# Design review: a nanobody against a cytosine methyltransferase

The target is a cytosine methyltransferase from Enterobacterales, or possibly one domain of it.

Target sequence: MNHTVQPQRALRKAMPQAEQKLWRYLRNRNVCGAKFRRQHPVGGYIVDFACIERSLIVELDGGQHNTPEDQAYDARRTAYLQRCGWRVIRFWNHQVFNEFEAVMAEIYRCLMLAR

Starting nanobody: EVQLVESGGGLVQAGGSLRLSCAASGFTFSSYVMGWYRQAPGKQRVVVASIFPNGITVYPDSVKGRFTISRDNAKNTVYLQMNSLKPEDTAVYYCAKFGPITLRADHWGQGTQVTVSS

Co-folded model of the target and the binder:
């Protein structure tokens, strides 16, 4: 494999900040009493946030590294996680910063449905 | 002191409609997620509608398309429009105030009875 995902200045700067912001709100069962874990292994993958009891994975995407290879990898990863019974939702890092209420509303909706 | 006062409950035939209101006071109403919960006899209190400060609404599948939550920030009031009512919608309906970033109801109204006859 000779394609590499190009790091972007926004990705490098934003990834830990967006993940930290979202974690502050997901930790300690703050949303619907749901227990989230960070950087959780599922099969051969590590996911950003997982709620095992509600079978929900929340992923943050920091970049516009949208090569066909990146898109194919992401599609295979999501399909695998879904076959294992997970609902996977994704947000751009800029949504966490600029559309945070919408991000939280979608997480809330999924938690209510994933009883 | 937070106060939530529900009204608009009553007896209605299946297929009918009902509109609940909740008058809120004692907090900055426009800044909070508001919700409606219901509790049937012997069952847990469950959410049936939520509305965020930005107007986003969330519903469980059991009422989606039949129930509509709305808010009037000028009147500090949240509403629940219930259409196509079914006997299984029979419950005490509670207005709830949530925290600004959490989805834990931290205050409840006294509830209003809704009875749907077949």
């Amino acid at each position: 494999m000779n394609h590499t995902v190009q790091p972007q200045r926004a990705l490098r700067k934003a990834m830990p900040q967006a993940e930290q912001k979202l974690w502050r709100y997901l930790r300690n069962r703050n949303v619907c009493g749901a227990k989230f874990r960070r950087q959780h292994p599922v099969g051969g993958y590590i996911v950003d946030f997982a709620c095992i009891e509600r079978s929900l994975i929340v992923e943050l995407d920091g970049g516009q590294h949208n090569t066909p290879e990146d898109q194919a990898y992401d599609a295979r990863r999501t399909a695998y996680l879904q076959r294992c019974g997970w609902r996977v939702i994704r947000f751009w890092n800029h949504q966490v910063f600029n559309e945070f209420e919408a991000v939280m509303a979608e997480i809330y909706r999924c938690l209510m449905l994933a009883r | 002191e937070v106060q939530l006062v529900e009204s608009g409950g009553g007896l209605v035939q299946a297929g009918g409609s009902l509109r609940l209101s909740c008058a809120a006071s004692g907090f900055t109403f426009s800044s909070y997620v508001m919700g409606w919960y219901r509790q049937a006899p012997g069952k847990q209190r469950v959410v049936v509608a939520s509305i965020f400060p930005n107007g986003i609404t969330v519903y469980p599948d059991s009422v989606k398309g039949r129930f509509t939550i709305s808010r009037d920030n000028a009147k500090n009031t949240v509403y629940l429009q219930m259409n196509s009512l079914k006997p299984e919608d029979t419950a005490v309906y509670y207005c709830a105030k949530f925290g600004p970033i959490t989805l834990r109801a931290d205050h409840w109204g006294q509830g209003t009875q809704v009875t749907v006859s077949s």

The site combines a helical face, from target Glu101 to Met112, with a loop region around target Asn30 to Gly33. The binder's CDR2 lies against the helix, and its CDR3 reaches the loop. Numbering is sequential along each chain and follows no antibody scheme.

All structures and outcomes here are computed predictions, and none comes from an experiment. Each step edits the template, meaning the best design so far.

## 1. R104E

Arg104 in the binder's CDR3 hydrogen-bonds to the backbone of target Arg29. With glutamate, predicted affinity increases, and the edit enters the template. Glu104 rests against target Cys32 and hydrogen-bonds to the Gly33 backbone. Removing a positive charge beside an arginine-rich loop may be what helps.

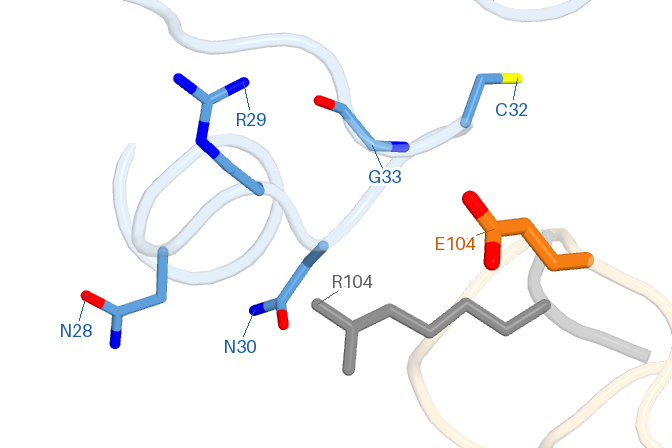
R104E near target Arg29, Cys32 and Gly33, with the old side chain gray, the new one orange and target residues blue. These views use one predicted model apiece and draw its polar contacts as dashes; the discussion ignores those that don't recur across predictions.

## 2. F52N

Phe52 in CDR2 lies against target Ala105. The asparagine variant is predicted to bind much more weakly and is dropped. It cannot be placed reliably on the target, perhaps because a small amide covers the helix poorly compared with an aromatic ring.

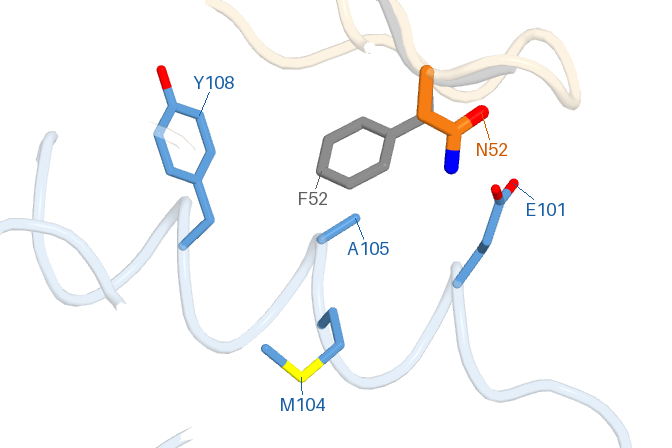
F52N laid onto the template's pose, beside target Glu101, Met104, Ala105 and Tyr108.

## 3. P100N

Pro100 in CDR3 has no consistent target contact. The modelled interaction gets much stronger with asparagine, which is kept. Asn100 also lacks a steady partner, but binder Thr102 trades contact with target Asn30 for a backbone hydrogen bond to Cys32, and binder Phe52 gains target Glu101 and Tyr108. Removing proline may let this particular version of CDR3 settle better.

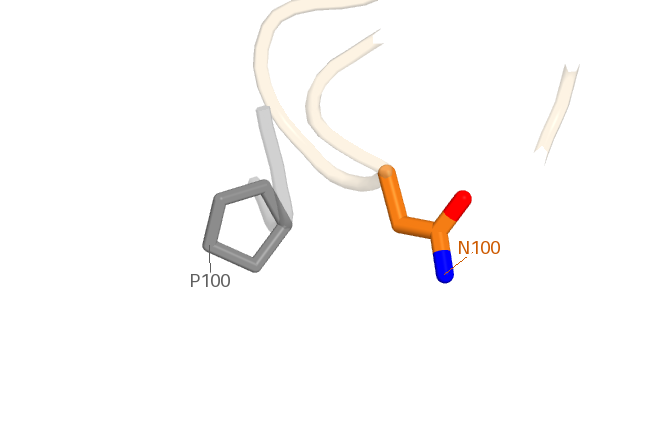
P100N, with no target residue close enough to draw.

## 4. S50V, T102D and L103W

Binder Ser50 hydrogen-bonds to target Tyr108, binder Thr102 pairs backbones with target Cys32, and binder Leu103 touches target Val31, Met104 and Tyr108. The combination underperforms badly in silico and is discarded. No dependable pose emerges. Tryptophan may crowd the space between loop and helix, though no edit is isolated.

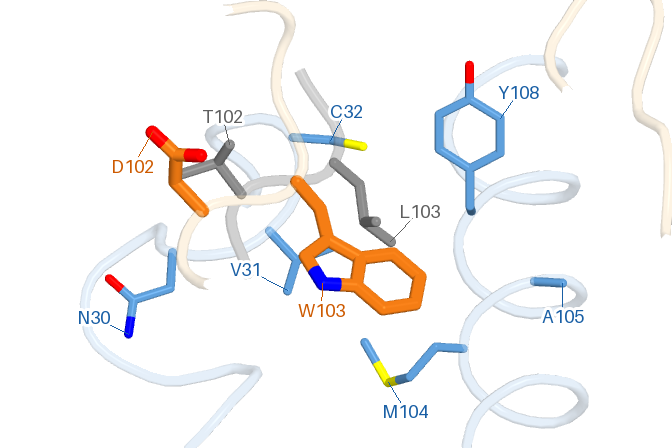
L103W and T102D laid onto the template's pose, near target Val31, Cys32, Met104 and Tyr108.

## 5. A105P

Binder Ala105, in CDR3, makes no lasting contact with the target. Predicted affinity decreases with proline, so the template stands. Pro105 finds no partner either. Hydrogen bonds appear from binder Asn54 and Leu103 to target Glu101 and Asn30, respectively, while the backbone bond to target Cys32 disappears, suggesting a shifted CDR3.

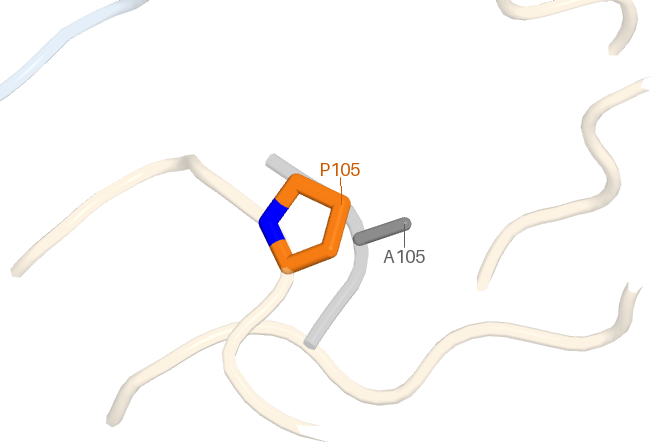
A105P, with no target residue in drawing range.

## 6. F98I

Phe98 in CDR3 leans on target Tyr108. Isoleucine is predicted to be deleterious and is not adopted. It only grazes the tyrosine, possibly because its shorter, beta-branched shape reaches the ring poorly.

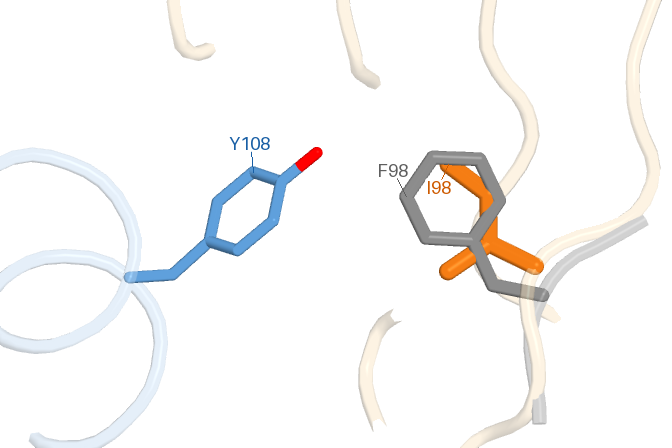
F98I beside target Tyr108.

## 7. N54Y, Y59W and E104V

Binder Asn54 touches target Glu101 and bonds to it through the backbone, binder Tyr59 has no steady contact, and binder Glu104 meets target Cys32 and Gly33. The modelled interaction gets weaker, and the template is retained. Tyr54 preserves the Glu101 contacts, but Trp59 merely brushes target Met112 and Val104 skims the target loop. The backbone bond to target Cys32 also goes. A looser hold on the loop may be responsible, though the edits cannot be separated.

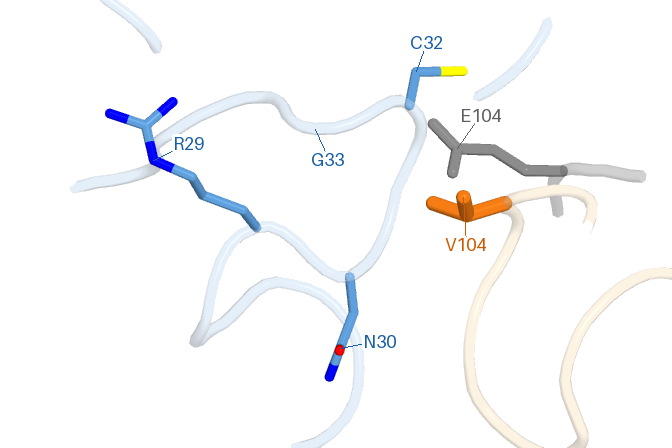
E104V near target Arg29, Asn30, Cys32 and Gly33.

## 8. N54K, F98L and A105P

Binder Asn54 contacts target Glu101, binder Phe98 contacts target Tyr108, and binder Ala105 has no regular partner. This variant is predicted to bind more tightly and becomes the template. Lys54 and Leu98 keep their predecessors' contacts. Binder Phe52 takes over target Met104 from binder Leu103, and binder Ile56 gains target Glu101.

Lysine may complement the glutamate's charge, and leucine may reach the tyrosine better than isoleucine does, but no single edit can take the credit. Since A105P underperforms alone, it either depends on its companions or is outweighed by them.

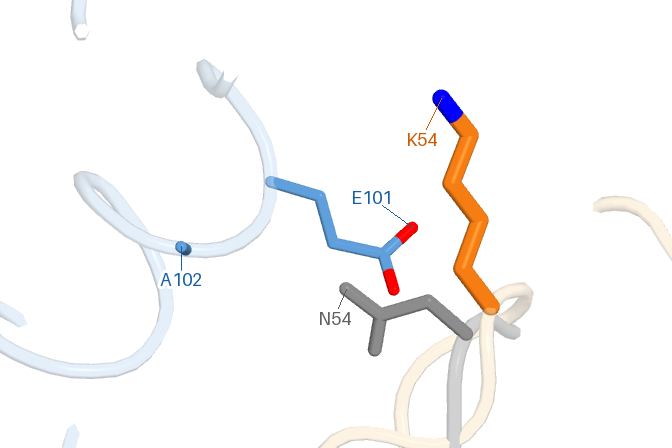
N54K beside target Glu101 and Ala102.

## 9. F52L

Binder Phe52 now spans target Glu101, Met104, Ala105 and Tyr108. Predicted affinity decreases sharply with leucine, so phenylalanine stays. The variant's pose is uncertain, but the result suggests that hydrophobicity alone cannot replace the broad, flat ring.

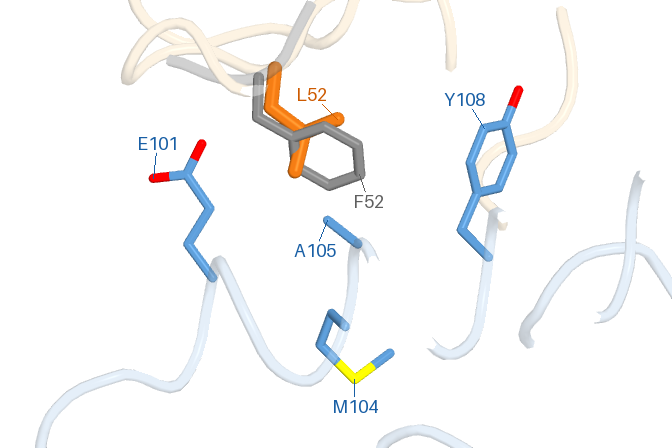
F52L with target Glu101, Met104, Ala105 and Tyr108.

## 10. I56H

Ile56 in CDR2 covers target Glu101, Ala102 and Ala105. Histidine is predicted to be neutral, and the template is unchanged. It keeps those contacts and adds a hydrogen bond to Glu101, whose benefit may be offset by the cost of removing water from polar groups.

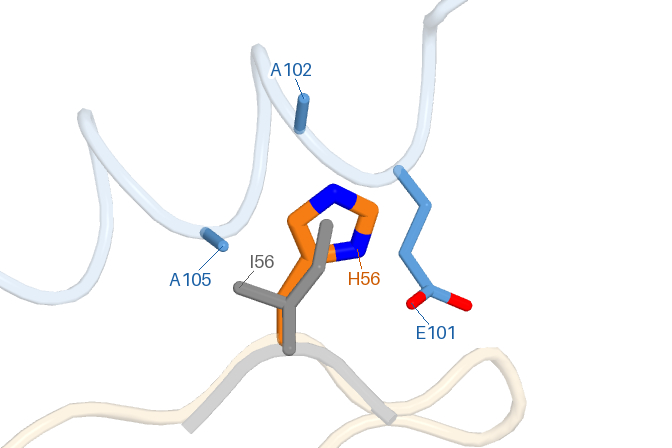
I56H against target Glu101, Ala102 and Ala105.

## 11. N100P

This edit returns binder Asn100, which has no stable target contact, to proline. Predicted affinity is about the same, and Asn100 stays. Proline makes no steady contact either. The large effect in step 3 therefore seems to depend on context, perhaps on the nearby positions 98 and 105, which have since changed.

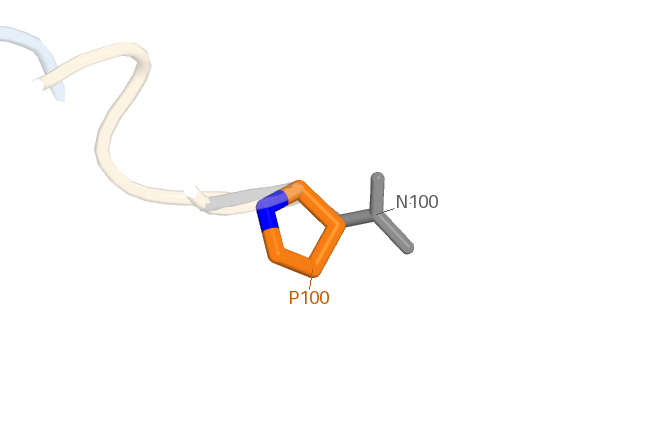
N100P, with no target residue near enough to show.

## 12. L103G

Leu103 in CDR3 sits against target Tyr108. With glycine the modelled interaction gets much weaker, and leucine is retained. Gly103 scarcely reaches target Asn30 and Tyr108, and binder Ile101 loses its contact with Asn30. Deleting the side chain probably leaves a gap and loosens CDR3.

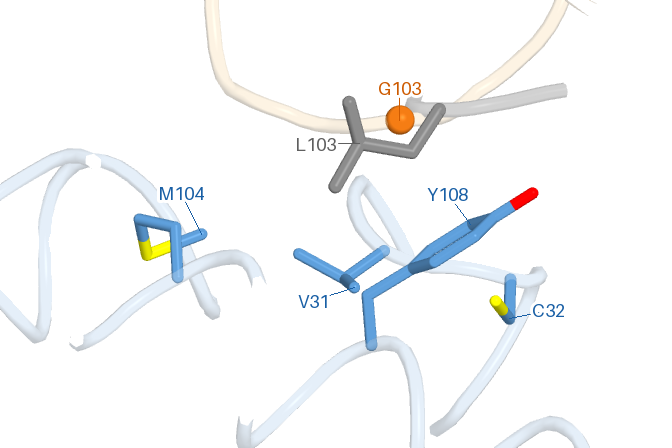
L103G among target Val31, Cys32, Met104 and Tyr108.

## 13. T102I, L103V and E104W

Binder Thr102 pairs backbones with target Cys32, binder Leu103 touches target Tyr108, and binder Glu104 contacts Cys32 while forming a salt bridge with target Arg115. Together the edits are predicted to be strongly deleterious, and none is kept. Ile102 moves to target Asn30, Val103 bonds to the backbones of target Asn30 and Cys32, and Trp104 lies on Cys32 and Gly33 without the salt bridge. CDR3 appears to slip into a poorer alignment, for which any of the edits could be responsible.

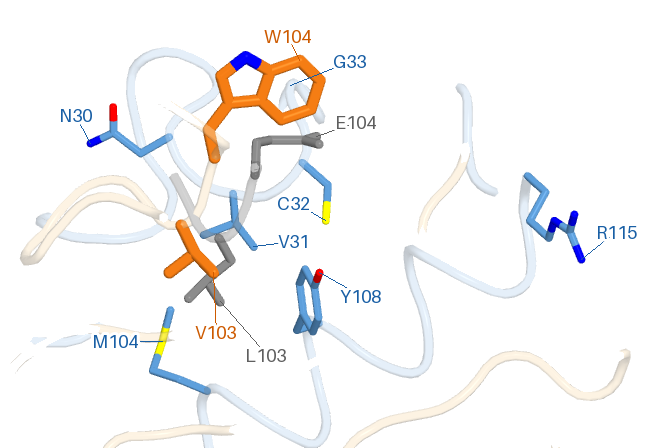
L103V and E104W near target Asn30, Cys32, Tyr108 and Arg115.

## 14. P53H

Pro53 in CDR2 only brushes target Glu101. The histidine variant underperforms in silico and is set aside. His53 hydrogen-bonds to Glu101, but binder Phe52 loses target Met104. Proline may serve mainly to position the neighbouring ring.

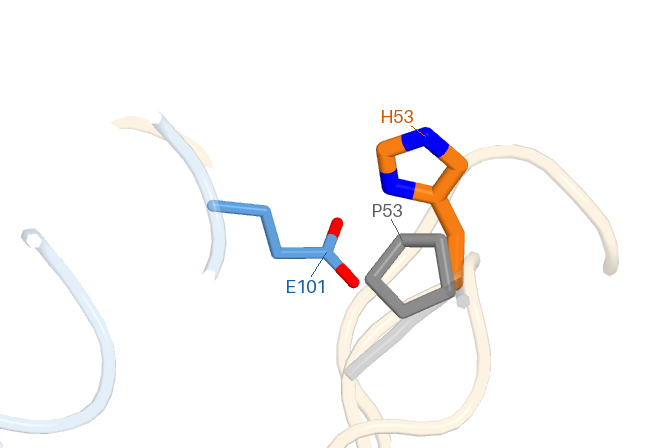
P53H beside target Glu101.

## 15. S50L

Ser50 in CDR2 touches target Tyr108 and hydrogen-bonds to it. Leucine leaves predicted affinity essentially unchanged, so serine remains. Leu50 keeps the contact without the bond. Binder Phe52, Ile56 and Val58 lose some helix packing, while new backbone hydrogen bonds from the binder to target Arg109 and Asn30 may compensate.

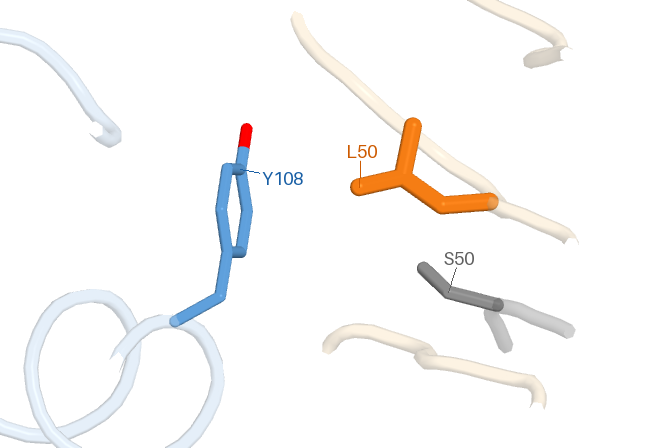
S50L beside target Tyr108.

## 16. T102S

Binder Thr102 shares a backbone hydrogen bond with target Cys32. The serine variant is predicted to bind about as tightly, and the template holds. The bond persists, suggesting that threonine's methyl group contributes little.

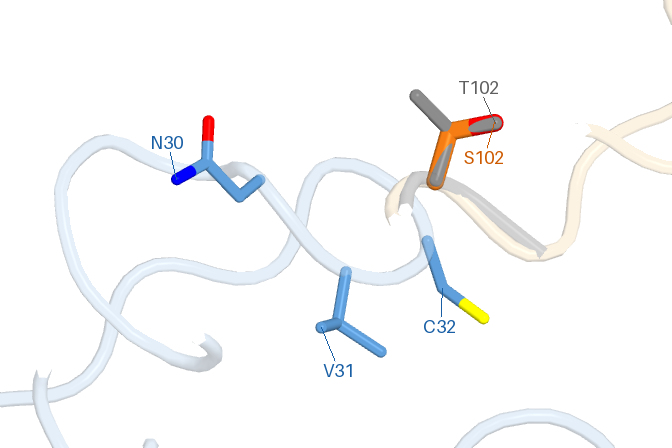
T102S alongside target Asn30, Val31 and Cys32.

## 17. F52M

Binder Phe52 covers target Glu101, Met104, Ala105 and Tyr108. Methionine brings a large decrease in predicted affinity and is rejected. It touches Glu101 and Ala105 but misses Met104 and Tyr108, so a flexible chain seems unable to match the ring's coverage.

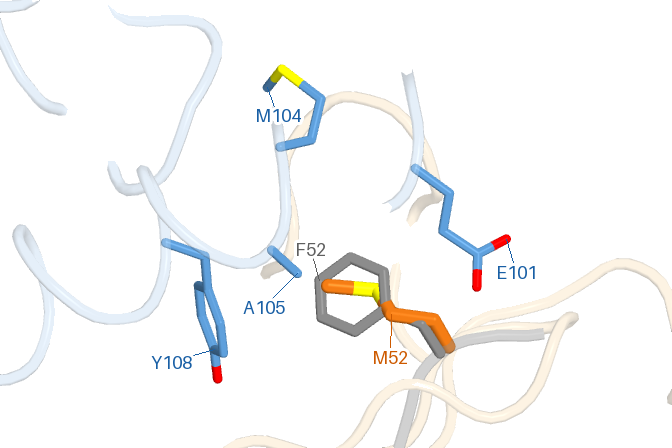
F52M facing target Glu101, Met104, Ala105 and Tyr108.

## 18. E104L

Binder Glu104 rests on target Cys32 and forms a salt bridge with target Arg115. Leucine performs comparably in silico, and glutamate stays. Leu104 contacts target Cys32 and Met112, so nonpolar packing may make up for the lost charge pair.

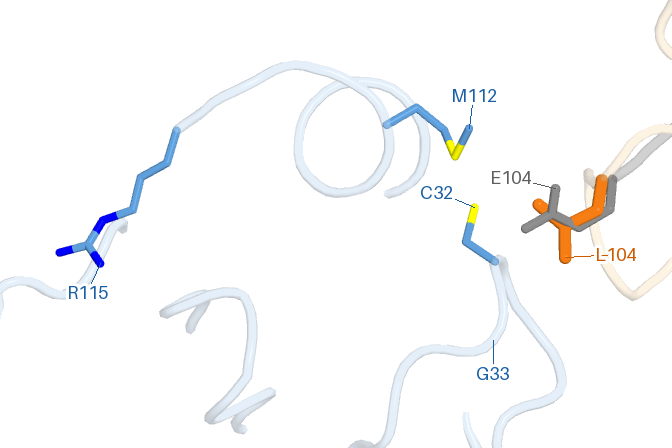
E104L near target Cys32, Gly33, Met112 and Arg115.

## The resulting design

The best design is the template from step 8, carrying N54K, F98L, P100N, R104E and A105P. It is predicted to bind much more tightly than the start, and its interface is modelled with confidence.

Final sequence: EVQLVESGGGLVQAGGSLRLSCAASGFTFSSYVMGWYRQAPGKQRVVVASIFPKGITVYPDSVKGRFTISRDNAKNTVYLQMNSLKPEDTAVYYCAKLGNITLEPDHWGQGTQVTVSS

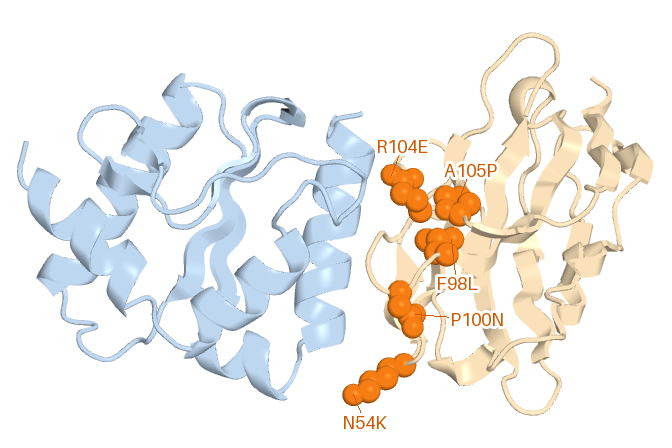
The final complex, with the target pale blue, the binder pale orange and side chains that differ from the start as orange spheres.

## What this target wants from a binder

On the helix, the predictions favor phenylalanine at binder position 52, with Pro53 beside it. Target Tyr108 is the hub, surrounded by binder Ser50, Phe52, Val58, Leu98 and Leu103. Leucine is the preferred side chain at 103, although only the glycine comparison isolates that position. Binder Lys54 and Ile56 meet target Glu101, and framework Val47 covers target Met112. Binder position 50 also tolerates leucine, and 56 histidine.

At the loop, the predictions favor threonine or serine at binder position 102, with its backbone paired to target Cys32, and glutamate or leucine at 104 in place of arginine.

They argue against asparagine, leucine or methionine at binder position 52, histidine at 53, isoleucine at 98, glycine at 103, and A105P without its accompanying edits. In these models, an added hydrogen bond does not by itself improve a design, so preserving the packing on the helix comes first.